Minibinder design against a DUF559 domain-containing protein from unclassified Bacteroides

Target sequence: MNITEVNNNEYTHPAAERLWQMLKDRQVKDLFFFHHCRVGMYTLEFYCPAVYLAVELYNETDSSDIPDAEREEYLEDCYGIRIIRFGRQEVLDEPSHVQNEIVRQVEGRMFCEEEPKPHS

Starting binder: SKEATKRRLFRLVGEIAAVLAQPGISPRARRRAVRMLAFALPDLSKVGVSQDRAQEIFVDSLQ

Co-folded model of the target and the binder:
Amino acid sequence: MNITEVNNNEYTHPAAERLWQMLKDRQVKDLFFFHHCRVGMYTLEFYCPAVYLAVELYNETDSSDIPDAEREEYLEDCYGIRIIRFGRQEVLDEPSHVQNEIVRQVEGRMFCEEEPKPHS
Amino acid sequence: SKEATKRRLFRLVGEIAAVLAQPGISPRARRRAVRMLAFALPDLSKVGVSQDRAQEIFVDSLQ
Repeated sequence: MNITEVNNNEYTHPAAERLWQMLKDRQVKDLFFFHHCRVGMYTLEFYCPAVYLAVELYNETDSSDIPDAEREEYLEDCYGIRIIRFGRQEVLDEPSHVQNEIVRQVEGRMFCEEEPKPHS
Repeated sequence: SKEATKRRLFRLVGEIAAVLAQPGISPRARRRAVRMLAFALPDLSKVGVSQDRAQEIFVDSLQ
């Protein structure tokens, strides 16, 4: 499959490729991140189901690239999924910082005695 | 052996998938089974299952 032929608001952006190379093959706490994983009516760019954590990229130079509140509410309310976001340039310029923050977020959710869904 | 381990792991995955397929499963029970599946899947890498295959198994089990 030729990912580089897809437009730049999908998987083929260099930052998205770099982030996937840091997450794939259980590189974060021996847990899978899944790529373009459908959950209900939405597709998550990077998703770790073991800790209910999704990671998304935004374009720092586009002030209209902001969280979709309806999508975030749906994912949180129906699935308990939390989304964390990183800038595309941040991933390219500071990849170790991004990876360390993702590890910190995953670790923080692995050791919770209760899952992040309090009313289920 | 790797073959015996692989059989046990796929049996476990299949049992979790069967729970997910139960009619009328409660949302709490479903979320718990999804988490169990997500924690079981990394062990499949020890017996040669690829990243892409693990994702297919996860997605298929939700359906």

All structures and binding outcomes described here were predicted by computation, and none was measured.

1. The first candidate, F10E/P27N/L41F, ranked higher than the starting binder and became the running best. N27 reached target D77 and C78, where proline had made no lasting contact, and F41 added target P49 to the leucine's partners, F32 and F34. Position 10 stayed off the interface. The binder also shifted, losing hydrogen bonds to target Y52 and A50, so no single replacement could be credited.

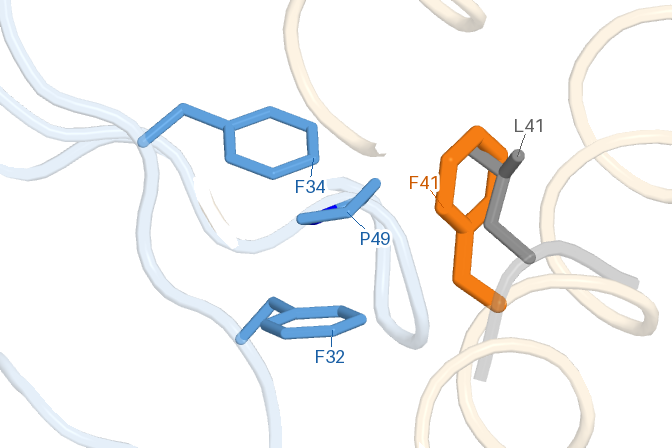
L41F near target F32, F34 and P49, with the old binder laid onto the new pose, the old side chain gray, the new one orange and target residues blue. These views use one predicted model apiece and draw its polar contacts as dashes; the description keeps to bonds found in a majority of the models.

2. E15R/M36E/P42V ranked higher and was carried forward. Of these positions only 42, in the second helix, touched the target: valine kept the contact with L31 and gave up A50. Binder N27, R30 and R31 gained hydrogen bonds to target D77, C78 and Y52, respectively. Removing a proline may have steadied the helix, though this was not tested separately.

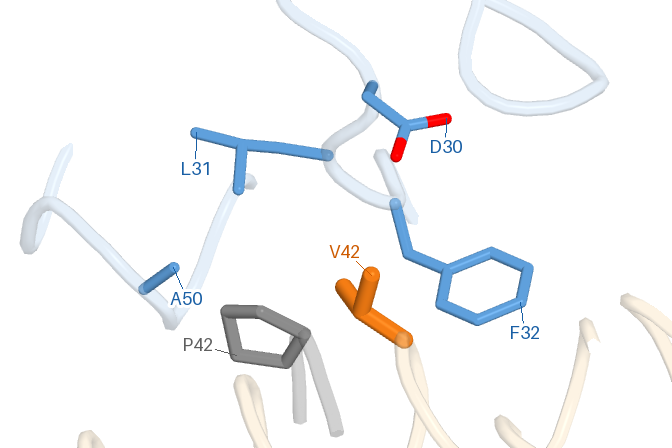
P42V beside target D30, L31, F32 and A50.

3. N27G/F41L/S45I ranked far lower than the running best. Glycine lost the hydrogen bond to target D77, L41 lost steady contact with target F32, and isoleucine, having no hydroxyl, gave up the serine's bond to target R26. The losses ran along the second helix and could not be assigned to one replacement.

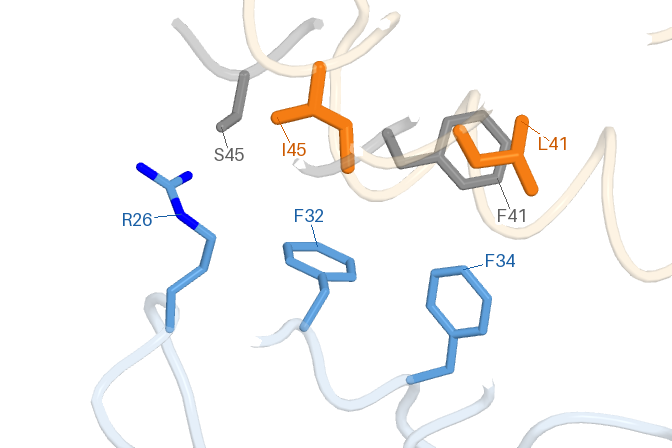
S45I and F41L with target R26, F32 and F34.

4. On its own, V42L ranked lower. Leucine touched target F32 as well as L31, while binder S45 lost its close fit against target R26. The longer side chain may have crowded this spot, and reaching another residue brought no predicted benefit.

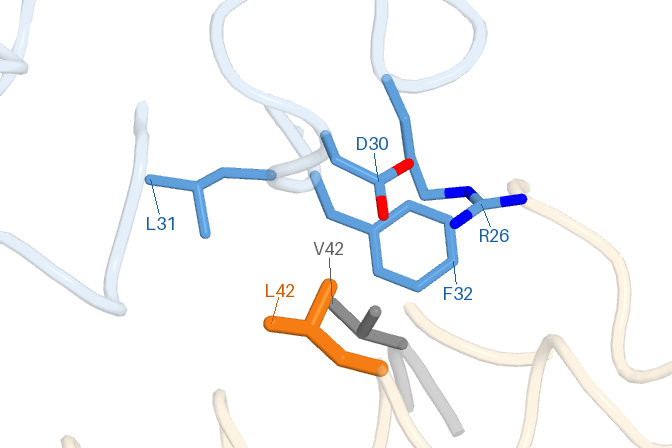
V42L among target R26, D30, L31 and F32.

5. With N27L/F41N/Q51K, the candidate ranked far lower and could not be placed reliably on the target. It gave up the asparagine bonded to target D77, the ring lying against target F32, and the third-helix glutamine bonded to the backbone of target F33. Any of these losses could have mattered.

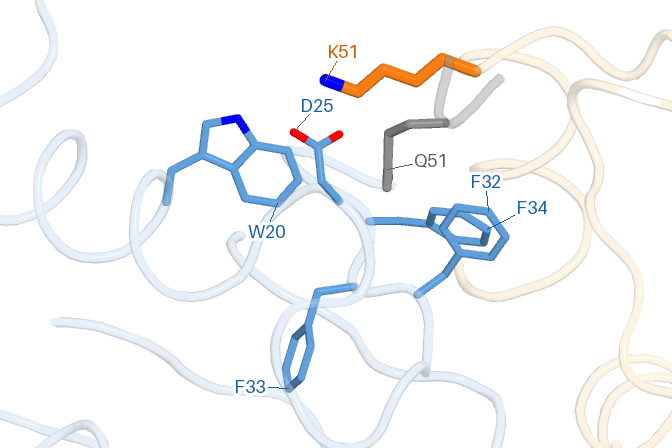
Q51K laid onto the earlier design's pose, near target W20, D25, F32, F33 and F34.

6. R31E/F39Y/L62M ranked far lower, and the binder moved. R31 had lain against target Y52, Y79 and G80 and bonded to the backbone of D77. Glutamate held none of these contacts, perhaps because it was shorter and carried the same charge as the acidic residues there. Y39 also lost target L31 and A50, while M62 kept target Y79 but lost V39.

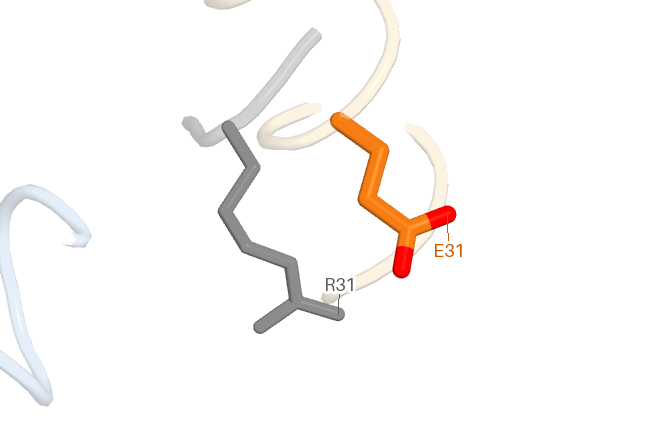
R31E with the old binder laid onto the new pose and no target residue close enough to be drawn.

7. The single replacement R35M ranked far lower. Methionine still rested against target Y52 but could not reproduce the arginine's hydrogen bonds to the backbone of target A50 and M110. Binder N27, R30 and R31 lost hydrogen bonds too, suggesting that a polar tip at position 35 helped seat this whole stretch of helix.

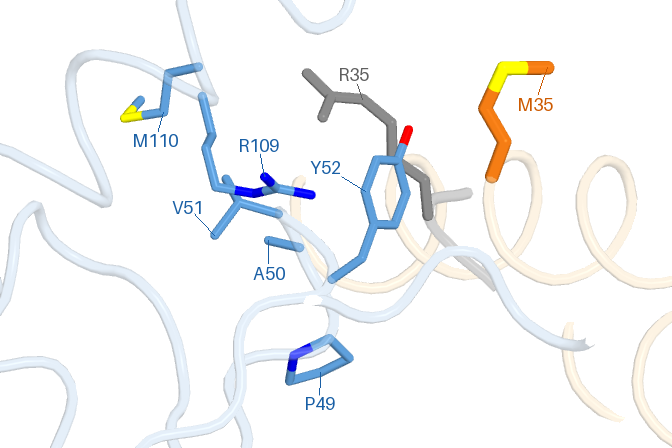
R35M facing target P49, A50, V51, Y52, R109 and M110.

8. F41L alone ranked far higher and became the running best. Leucine touched target F32 just as phenylalanine had, but its neighbors gained: binder V42 reached target R26 and F32, and binder K46 formed a salt bridge with target D30. The smaller side chain probably let the helix settle closer. This suggested that the first candidate had advanced despite L41F, and that the third had suffered from its other replacements.

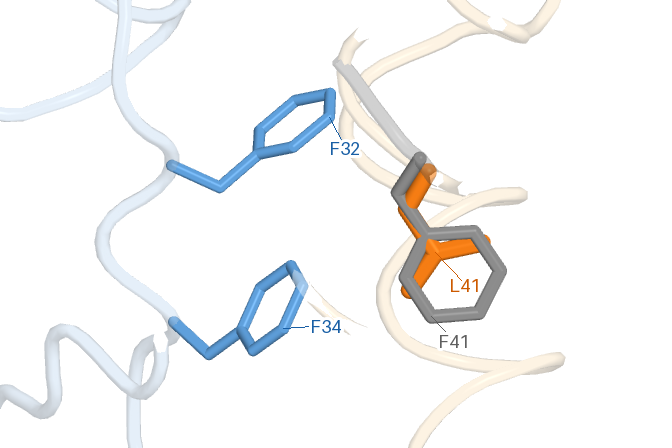
F41L next to target F32 and F34.

9. Q51E ranked about level and was not kept. Glutamate has nearly the shape of glutamine, and it preserved the contacts with target W20 and F32 and the hydrogen bond to the D25 backbone. Losing the bond to target F33 and placing a negative charge near D25 carried no clear cost.

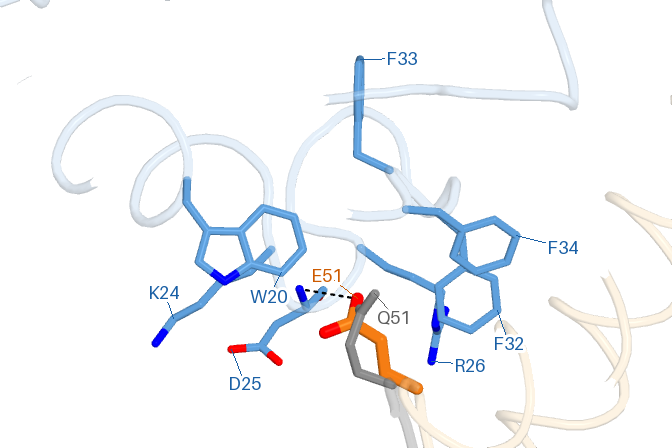
Q51E surrounded by target W20, K24, D25, R26, F32, F33 and F34.

10. The ranking hardly moved with E10F/N27P/V42I, and the running best stayed. Position 10 remained off the interface, and proline only grazed target D77 and C78, so the asparagine's hydrogen bond appeared dispensable. I42 matched the valine's contacts with target R26, L31 and F32. Unlike leucine, both residues branch at the beta carbon, a shape that may suit this spot.

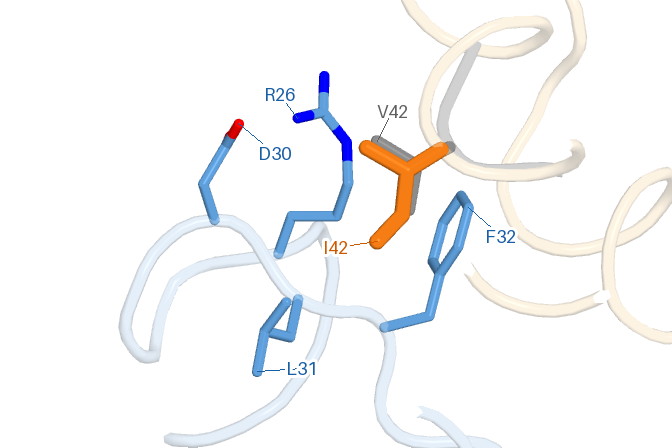
V42I with target R26, D30, L31 and F32.

11. R30L/R35P/L62W ranked far lower. L30 stayed against target Y79 but lost the hydrogen bond to C78, and W62 added target Y79 to its contact with V39. P35 still touched target A50 and Y52 but made none of the arginine's hydrogen bonds. Given the R35M result and proline's tendency to disrupt helices, R35P was the likeliest cause.

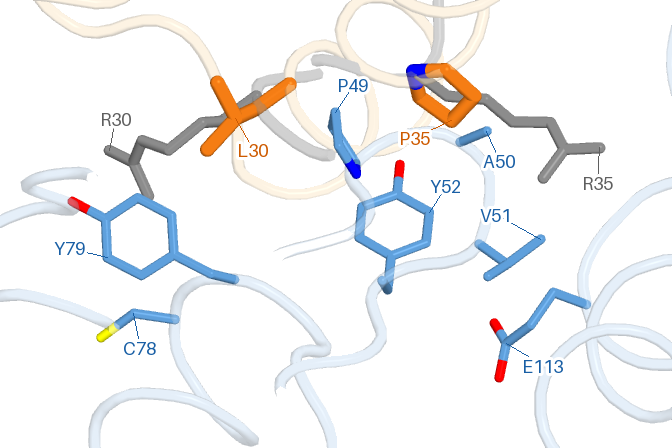
R35P and R30L near target P49, A50, V51, Y52, C78, Y79 and E113.

12. The candidate carrying R31Y/S45T/K46R ranked far lower. Tyrosine kept the arginine's partners and added target E76, C78 and P116. Farther along, however, T45 lost the hydrogen bond to target R26, and R46, though still paired with target D30, brought its positive charge close to R26. Binder L41 and Q51 also lost contacts, so gains at one end of the interface may have been outweighed at the other.

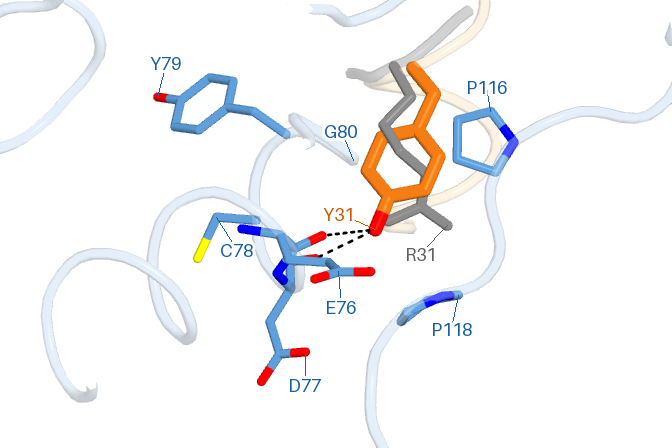
R31Y beside target E76, D77, C78, Y79, G80, P116 and P118.

13. N27V/R35Q/S45G ranked about the same and was set aside. V27 kept only target C78, and G45 bonded to target R26 through its own backbone. Glutamine preserved the hydrogen bond to the backbone of target A50, lost M110 and added a bond to Y52. Set against R35M, this suggested that hydrogen bonding mattered more than positive charge at position 35.

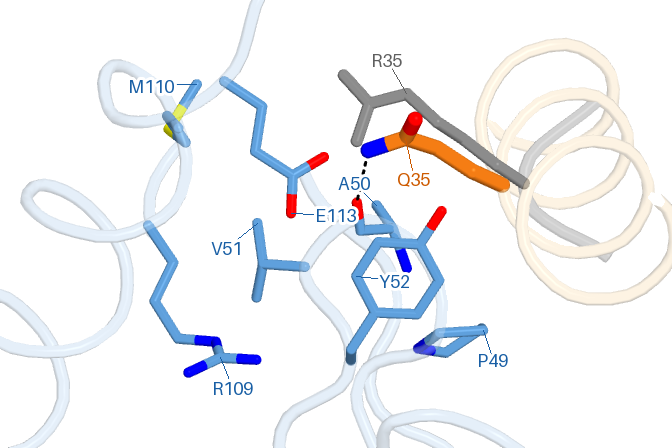
R35Q with target P49, A50, V51, Y52, R109, M110 and E113.

14. Q51L ranked lower. Leucine lay against target W20, F32 and F34 but made no hydrogen bonds to the backbone of D25 or F33. Since glutamate had kept the D25 bond and held its rank, this site seemed to need a polar group despite its aromatic surroundings.

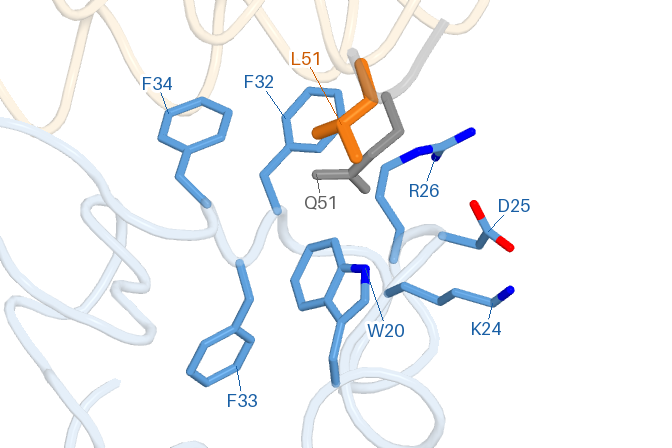
Q51L among target W20, K24, D25, R26, F32, F33 and F34.

15. N27L/R30H/R35K ranked far lower, with no dependable binding arrangement predicted. All the replaced residues had bonded to the target's backbone, at D77, C78, A50 and M110. Keeping a positive charge at position 35 did not rescue the combination, although the lysine could not be blamed alone.

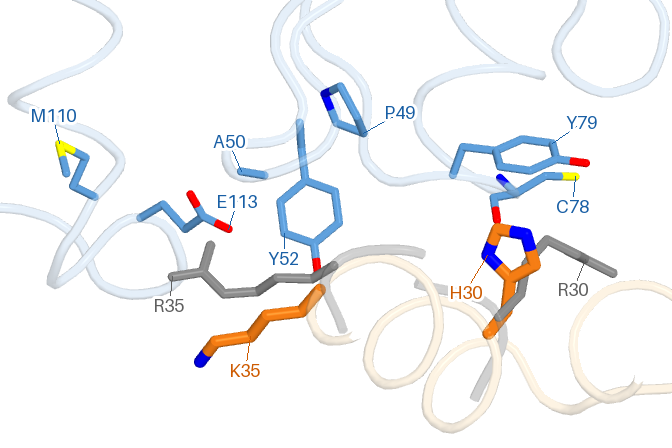
R35K and R30H laid onto the earlier design's pose, near target P49, A50, Y52, C78, Y79, M110 and E113.

16. Taken alone, R30L ranked about even with the running best and was not adopted. Leucine kept the contact with target Y79 and lost the hydrogen bond to C78, while binder R32 reached target P116. That bond thus seemed optional, which pointed further toward the other replacements in the eleventh candidate.

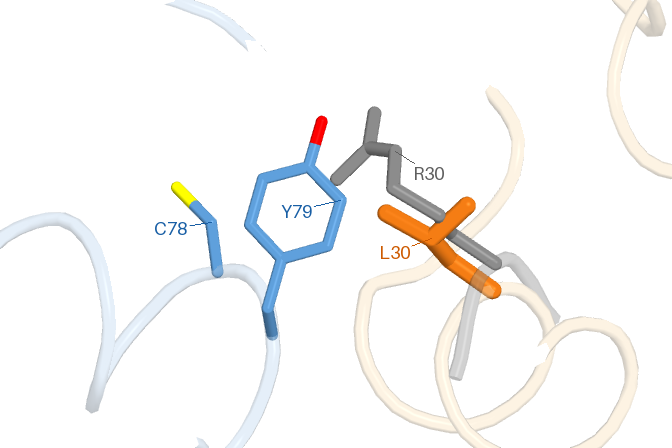
R30L against target C78 and Y79.

17. F39L/A54V/Q55N ranked far lower and yielded no trustworthy model of the complex. F39 had touched target L31 and A50, while in the third helix A54 had sat against target F32 and F34, and Q55 had bonded to the backbone of target H35. Valine may have been too bulky or asparagine too short, but neither was tried alone.

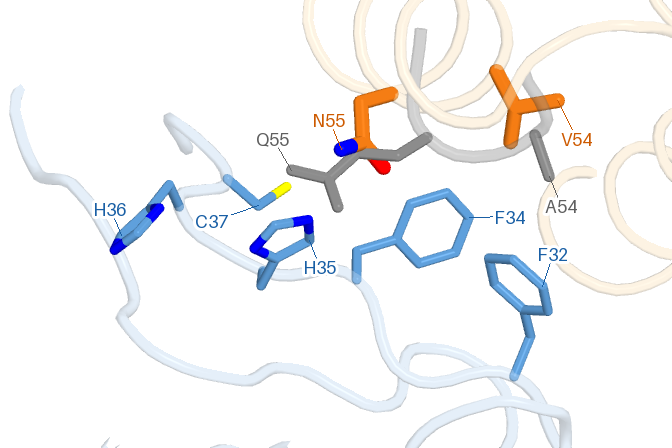
Q55N and A54V by target F32, F34, H35, H36 and C37.

18. A38L/K46A/F58M also ranked far lower, and its position on the target was uncertain. It enlarged the alanine lying against target P49 and A50, removed the salt bridge to target D30, and replaced the ring nestled among target F34, C37, Y47 and P49. Crowding and lost aromatic packing were both plausible causes.

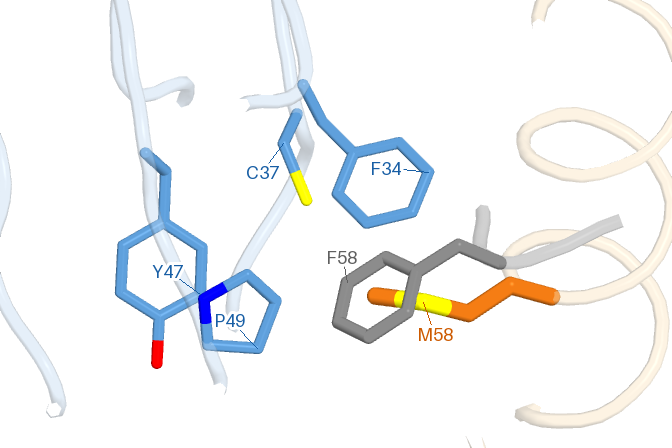
F58M with target F34, C37, Y47 and P49.

19. F39E/D43E/D60E ranked about the same and was not kept. Glutamate at position 39 gave up target L31 and A50, and binder K46 lost its salt bridge to target D30. Positions 43 and 60 made no lasting contact before or after. The contacts did not explain the unchanged rank, but neither F39 nor the salt bridge appeared essential.

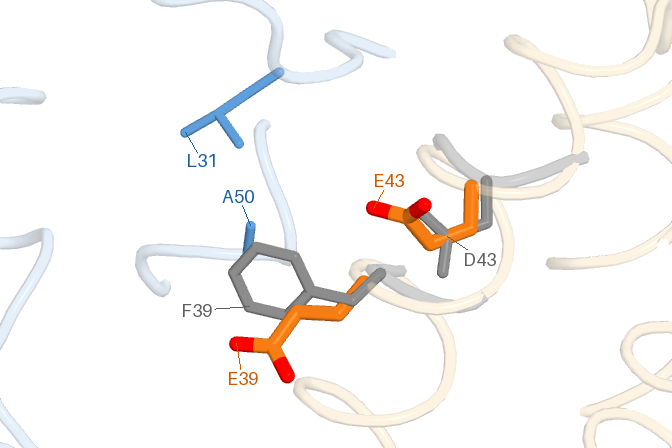
F39E and D43E, with target L31 and A50.

The best design overall was the eighth candidate, which ranked far higher than the start and had a confidently predicted interface. It carried F10E/E15R/P27N/M36E/P42V, with the original L41 restored.

Final binder: SKEATKRRLERLVGRIAAVLAQPGISNRARRRAVRELAFALVDLSKVGVSQDRAQEIFVDSLQ

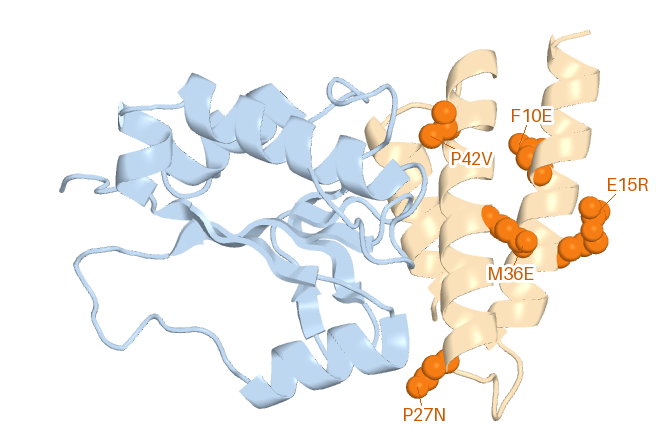
The final complex, with the target pale blue, the binder pale orange and side chains that differ from the start shown as orange spheres.

The predictions favored a binder whose second and third helices combined close nonpolar packing with hydrogen bonds to the target's backbone. The clearest preferences came from single replacements. Binder position 35 needed a polar side chain able to bond to target A50, with arginine favored and glutamine tolerated in one combination. Position 51 favored glutamine or glutamate reaching target D25. Near target L31 and F32, leucine was preferred at binder position 41 and valine at 42, where isoleucine also seemed acceptable.

Binder R31, A38, A54, Q55 and F58 appeared worth keeping, although they were only ever replaced in combinations. The same caution applied to keeping position 45 small, as serine or glycine, beside target R26. Positions 27, 30 and 39 were more forgiving. The predictions argued against purely nonpolar side chains at 35 or 51, phenylalanine at 41 and leucine at 42, and they did not reward extra contacts gained at the expense of a neighbor's fit.